Student: The target is RecA, the DNA recombination and repair protein, from Acidobacteriota, possibly just one domain of it. Its site is a strand flanked by helices and loops, and the binder is a 63-residue minibinder.

Target sequence: MIHENVVRLSEFAELQKQEKVATGVAPFDELTGGLVRGGICEFFGKKGSGKRSVVFALLAAMTREGKICTVVDTSNSFDPVSAEKAGIDLDRIFWVRCDSDPQKAVLATDYLVQSRLFGGIWLDMSLSEKNFLDRMPNSYWFRFKVGIKDSPSHLLVTLEEGRLRSACQQSVYVSKDRNGWEGDSCFRVIRHGSLSLEMVRPSSGKEVSTGIKGMEGIY

Starting binder: MKKLKGKRLIFRIEKDKDDYYEMEVPVNEYNLEILLEFLKVMRKALKDEGYKKYNIILFEIKD

Computed backbone of the complex, before any changes:
């Protein structure tokens, strides 16, 4: 009884913390309502799922708006030619090469987050091996959450498996050419072309899938 | 090799010759102000860690 009232106050504060900013990427905004202001969004899915293409679309929209964005490249896999074809303004990209070293990736990301100078900060771990991910200090996810709060920045993290748990405000499962699991644990599913985007509760980490048609033309 | 376009600055953040990472930044009026402020943030953070664990070295300007 008393806890129900506390839950409502907690619920109200939670809603105010989840102010969202429209990204200009229509299928993403339809799915999520936009990126959480000063928040972390995790994108996960199998290698080749299109999760990096979703981030490309977000960075293209941000750089088109005049924002400076950053890429923390953990596997030397960022391709500027592909990024430009996707509509990213390369004149507004800071590219950090971390040479598959988790300590360097964490340090570089921390400096970018703490600076509060960037629109999108992309920590790309989508091609990273499991042992690289396991070597990252888990405490840094929560450090990023604290450091990015109330910031104009968005931290975008790409992974094969959902990993951030309660450190992220949004968790998006990305898959290709499939109707995946559409279970009761997901908030929303958007099907659009060959890509599937699904908003997953960050604490659950459950897998789901749907398609995204508009993203096919960005490559 | 893969690169950004136009004139660029490459910064090396290094502990020693074999232990570093790099940041590639295109040179333009929008980036320059942001870059200078970022370098201030990074230098302050490195100082707060005590010894000079990393140095910031301007590596080169490429076209």
């Amino acid at each position: 009884m008393i806890h129900e009232n506390v839950v409502r106050l907690s619920e109200f504060a939670e809603l105010q913390k989840q102010e969202k900013v429209a990204t200009g990427v229509a299928p993403f905004d339809e799915l999520t309502g936009g990126l959480v202001r000063g928040g972390i969004c995790e994108f996960f899915g199998k290698k080749g799922s299109g999760k990096r293409s979703v981030v490309f679309a977000l960075l293209a929209a941000m750089t088109r708006e005049g924002k400076i964005c950053t890429v923390v490249d953990t596997s030397n896999s960022f391709d500027p030619v592909s990024a430009e074809k996707a509509g990213i303004d390369l004149d507004r990209i800071f590219w950090v090469r971390c040479d598959s070293d988790p300590q360097k990736a964490v340090l570089a990301t921390d400096y970018l987050v703490q600076s509060r100078l960037f629109g999108g900060i992309w920590l790309d771990m989508s091609l990273s091996e499991k042992n690289f991910l396991d070597r990252m200090p888990n405490s840094y996810w929560f450090r990023f959450k604290v450091g990015i709060k109330d910031s104009p920045s968005h931290l975008l993290v790409t992974l094969e498996e959902g990993r951030l748990r309660s450190a992220c405000q949004q968790s998006v499962y990305v898959s290709k050419d499939r109707n995946g699991w559409e279970g009761d644990s997901c908030f929303r599913v958007i099907r659009h072309g060959s890509l599937s985007l699904e908003m997953v509760r960050p604490s659950s980490g459950k897998e789901v899938s749907t398609g995204i048609k508009g993203m096919e033309g960005i490559y | 090799m893969k690169k950004l376009k136009g004139k660029r600055l490459i910064f090396r953040i290094e502990k020693d010759k074999d232990d570093y990472y790099e940041m590639e930044v295109p040179v333009n009026e929008y980036n320059l102000e942001i870059l200078l402020e970022f370098l201030k943030v990074m230098r302050k953070a490195l100082k707060d860690e005590g010894y000079k664990k990393y140095n910031i070295i301007l590596f080169e300007i490429k076209d």

How do they fit together?

Tutor: All structures and binding outcomes here are computed, not measured. The binder's second strand pairs with the target's strand at Trp95 and Arg97, while its first helix lies across target Phe94, Tyr111 and Leu117. Each variant is compared with the baseline, the best design so far.

Student: What happens with K2E/Y30E/I57V in the binder?

Tutor: It comes out ahead in the prediction and becomes the baseline. On the helix, Tyr30 rests against target Arg92, whereas Glu30 forms a salt bridge with it and also meets target Ile68. Loop residue 2 loses its contacts around target Pro80, and strand residue 57 has no steady contact either way. The new charge pair plausibly helps, but no replacement is isolated.

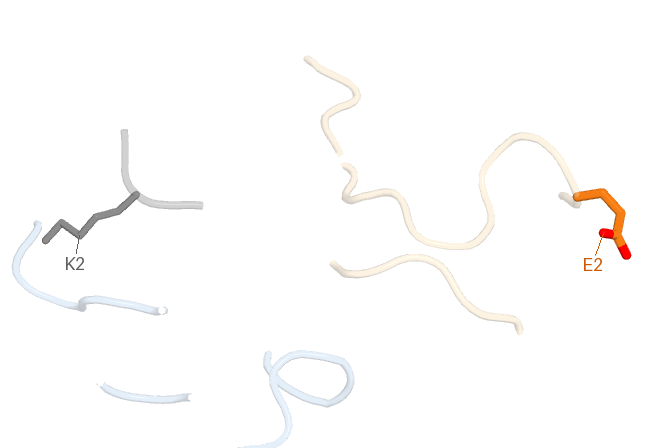
K2E is shown with the old binder overlaid on the new pose, old side chain gray and new orange; target residues, blue in close-ups, are too distant to appear. These views use one predicted model apiece and draw its polar contacts as dashes; a bond that most other predictions lack is treated as absent in the text.

Student: And I34V?

Tutor: Predicted binding is essentially unchanged, so Ile34 stays. Valine is a carbon shorter, yet from this helix position it reaches the same hydrophobic target patch of Ile68, Phe94, Leu117 and Phe118.

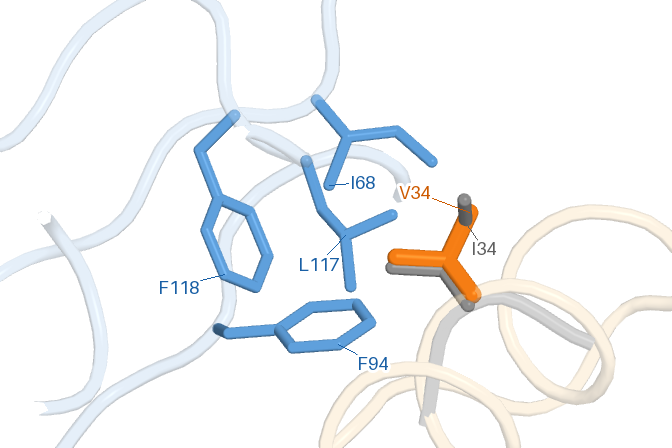
I34V is shown with target Ile68, Phe94, Leu117 and Phe118.

Student: What about I10L/M23Q/P26T?

Tutor: It falls far behind in the prediction and is dropped. In the baseline's pairing strand, Met23 lies against target Phe94 and Val96, and Pro26 against Asp91 and Phe94. Ile10, on the first strand, only grazes target Arg97. The variant cannot be placed reliably, so harm from more polar side chains on this surface is only an inference.

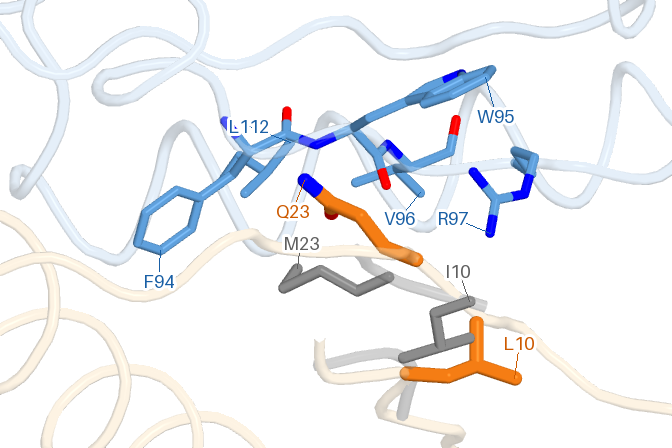
M23Q and I10L are overlaid on the baseline pose, near target Phe94, Val96 and Arg97.

Student: How does Y20W fare?

Tutor: It comes out about level, and Tyr20 is kept. This strand tyrosine just brushes target Lys104. Tryptophan makes a backbone hydrogen bond to that lysine and leans on target Asp99, with no evident benefit.

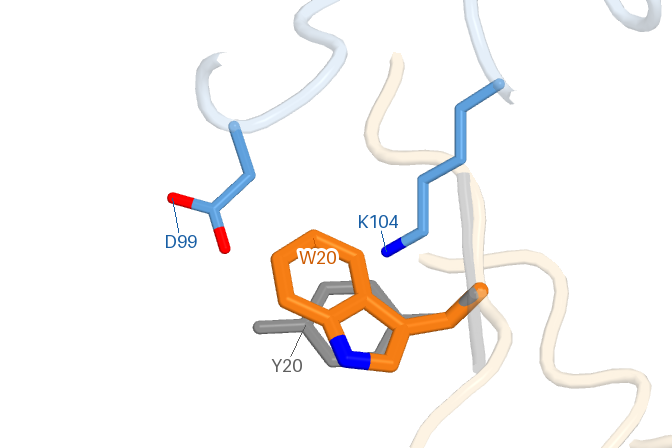
Y20W is shown with target Asp99 and Lys104.

Student: What does I34A do?

Tutor: The variant is about as likely to bind, by the model, and the baseline stands. Alanine only skims the patch that isoleucine covers, and binder Phe38 loses some packing. New hydrogen bonds from binder Arg8, Tyr21 and Asn28 to the target backbone may compensate.

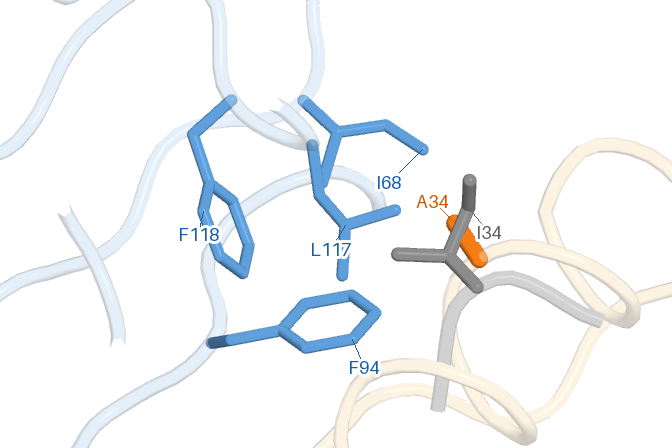
I34A is shown beside target Ile68, Phe94, Leu117 and Phe118.

Student: And L35N/E37K/L46I, all in the helix?

Tutor: These are predicted to diminish binding sharply and are discarded. Position 35 still grazes target Phe94, position 37 still meets Leu117, and Ile46 sits more closely against Tyr111. However, binder Asn31 and Ile34 lose their contact with Phe94. A polar asparagine in place of leucine might unsettle the helix, though the blame cannot be assigned.

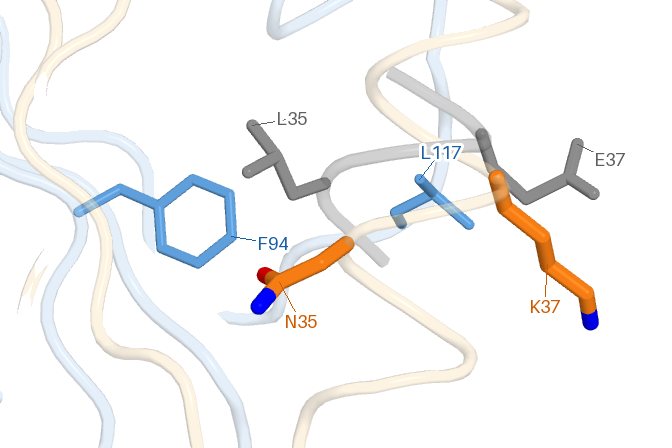
E37K and L35N are shown with target Phe94 and Leu117.

Student: What comes of Y21F/I34H/M42Q?

Tutor: It is far less likely to bind, by the model, so the baseline holds. There, strand residue Tyr21 touches target Lys104, Ala108 and Tyr111, while on the helix Ile34 covers the hydrophobic patch and Met42 meets Tyr111. Histidine and glutamine bring polarity to nonpolar contacts, a possible cause, but the variant has no dependable bound structure to inspect.

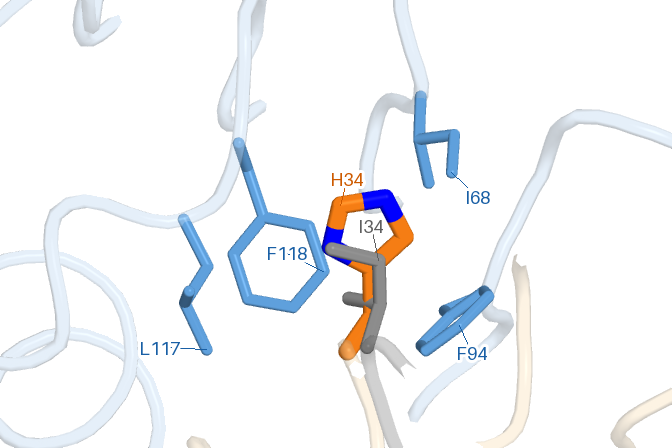
I34H is overlaid on the baseline pose, with target Ile68, Phe94, Leu117 and Phe118.

Student: How about Y20E/E22V/L35I?

Tutor: That comes out far behind in the prediction and is set aside. Val22 keeps the backbone pairing with target Arg97 but cannot form glutamate's salt bridge. Glu20 gains a backbone hydrogen bond to target Lys104, and Ile35 settles against Phe94. The lost charge pair is a reasonable suspect, although the other replacements may contribute.

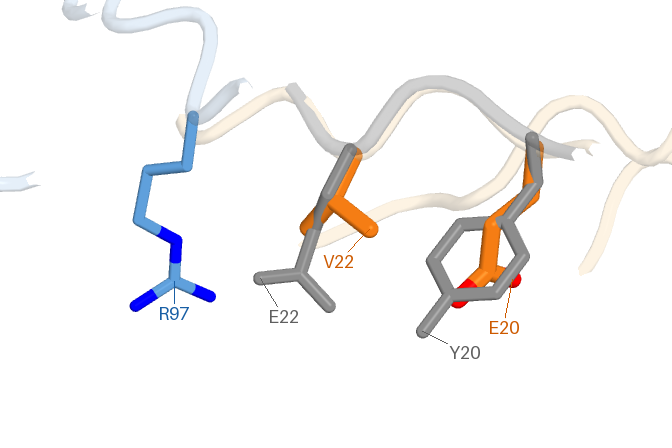
E22V and Y20E are shown with target Arg97.

Student: What does P26G do?

Tutor: It is predicted to diminish binding greatly, so Pro26 stays. Proline nestles against target Asp91 and Phe94, whereas glycine makes only glancing contact with Ile93. Removing the ring probably costs both packing surface and stiffness in the pairing strand.

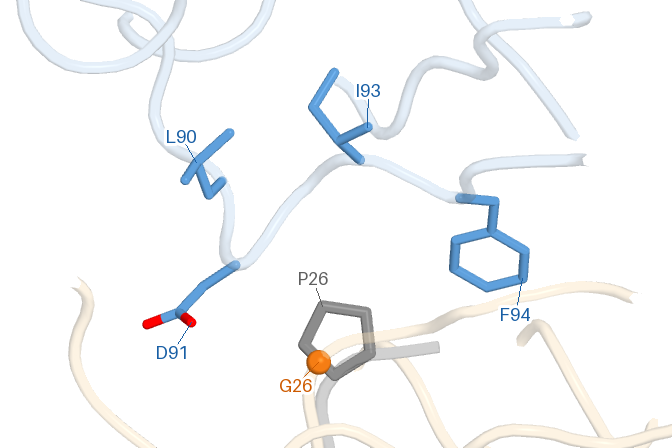
P26G is shown with target Leu90, Asp91, Ile93 and Phe94.

Student: And M42Q alone?

Tutor: By the model, it is much less likely to bind, and Met42 is retained. Glutamine still touches target Tyr111, but binder Tyr21 loses its packing against Lys104, and binder Glu22 its salt bridge to Arg97. A polar amide may suit this spot poorly and shift the binder. This replacement could by itself account for the setback with Y21F/I34H/M42Q.

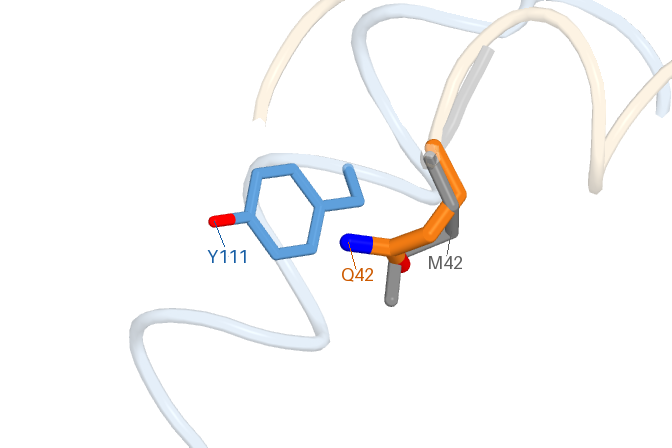
M42Q is shown with target Tyr111.

Student: What about D18G?

Tutor: The prediction hardly moves, and the baseline is unchanged. Neither residue makes lasting target contact from this loop, which may explain the tolerance.

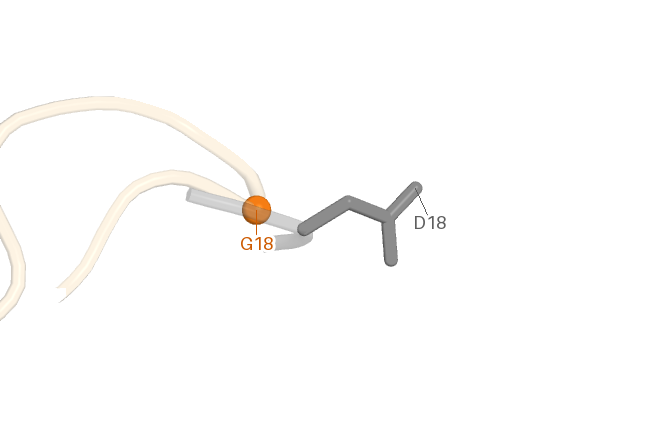
D18G is shown with no target residue near enough to draw.

Student: How does K15H compare?

Tutor: It comes out roughly even and is not adopted. On the first strand, lysine lightly touches target Tyr111, and histidine instead brushes Leu107. Binder Glu49 gains a salt bridge to target Arg143 but also nears the like-charged Asp110, so those effects may cancel.

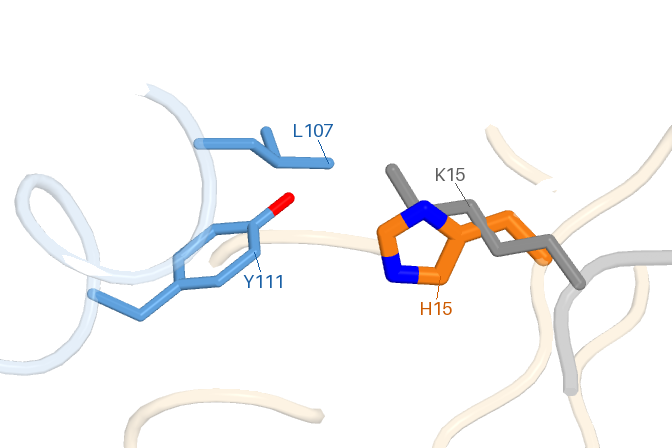
K15H is shown with target Leu107 and Tyr111.

Student: And E37K by itself?

Tutor: Predicted binding stays about the same, and Glu37 remains. Either side chain lies against target Leu117, presumably through its carbon stem. This points toward L35N, L46I or the combination as the trouble in L35N/E37K/L46I.

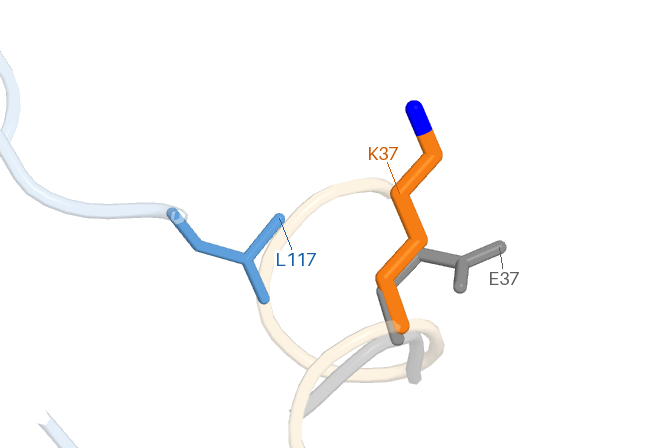
E37K is shown with target Leu117.

Student: What about E37N?

Tutor: It too is level in the prediction and is not carried forward. Asparagine keeps the contact with target Leu117, so charge seems to matter little here.

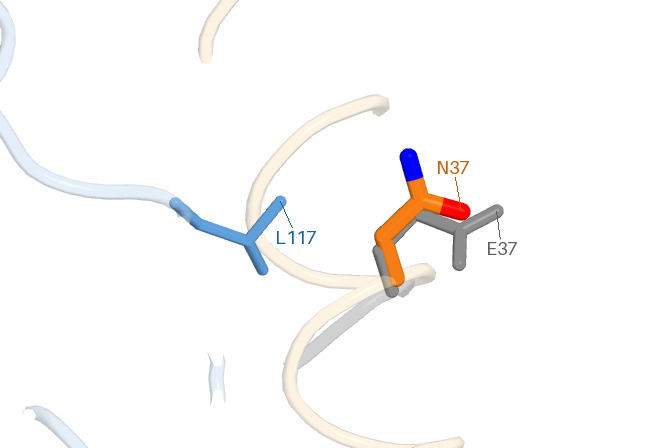
E37N is shown beside target Leu117.

Student: What happens with A45L?

Tutor: It is predicted to boost binding and becomes the baseline. From the helix, alanine touches only target Tyr111, while leucine also reaches Gln114. The larger nonpolar side chain probably covers the target helix better, outweighing a lost hydrogen bond from binder Glu49 to Tyr111.

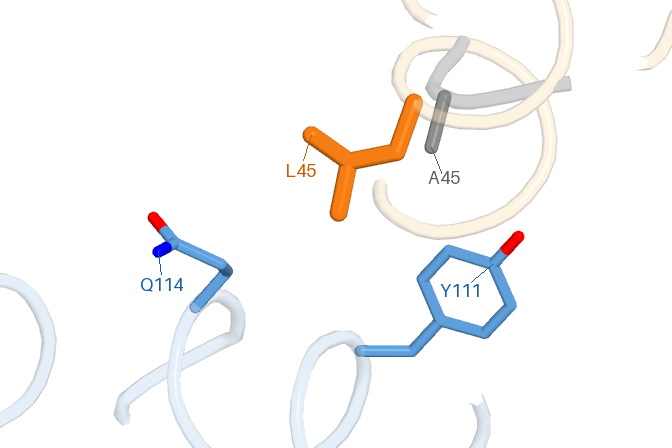
A45L is shown with target Tyr111 and Gln114.

Student: Which design is best overall?

Tutor: The one carrying K2E/Y30E/A45L/I57V. It comes out far ahead of the start in the prediction, with a confidently modelled interface.

Final binder: MEKLKGKRLIFRIEKDKDDYYEMEVPVNEENLEILLEFLKVMRKLLKDEGYKKYNIVLFEIKD

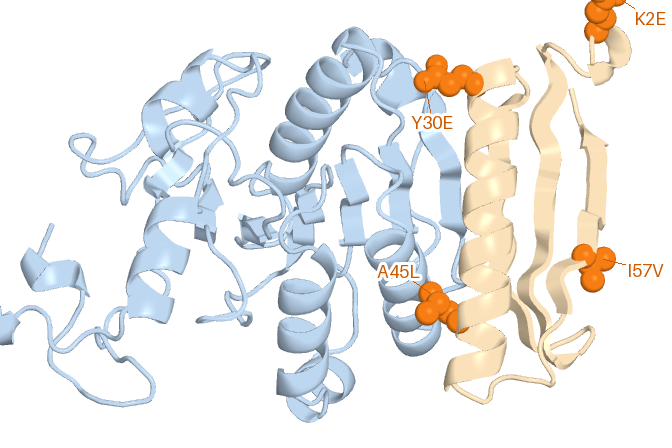
The final complex has the target in pale blue and the binder in pale orange, with side chains that differ from the start as orange spheres.

Student: So what does this target want from a binder?

Tutor: The predictions favor a strand whose backbone pairs with target Trp95 and Arg97, with acidic side chains facing the target's basic ones: Glu22 and Glu24 toward Arg97, Asp19 toward Lys104 and, from the helix, Glu30 toward Arg92. They also favor nonpolar cover. Binder Tyr21, Met23, Val25 and Ile34 cover the area around target Phe94 and Val96, while binder Phe38, Met42, Leu45 and Leu46 gather around Tyr111.

By the model, binder position 34 tolerates smaller nonpolar residues, and 37 accepts either charge or none. The clearest things to avoid are glycine in place of Pro26 and glutamine in place of Met42. Polar residues at 23 or 35 and loss of the acid at 22 also look risky, though that evidence comes only from combined replacements.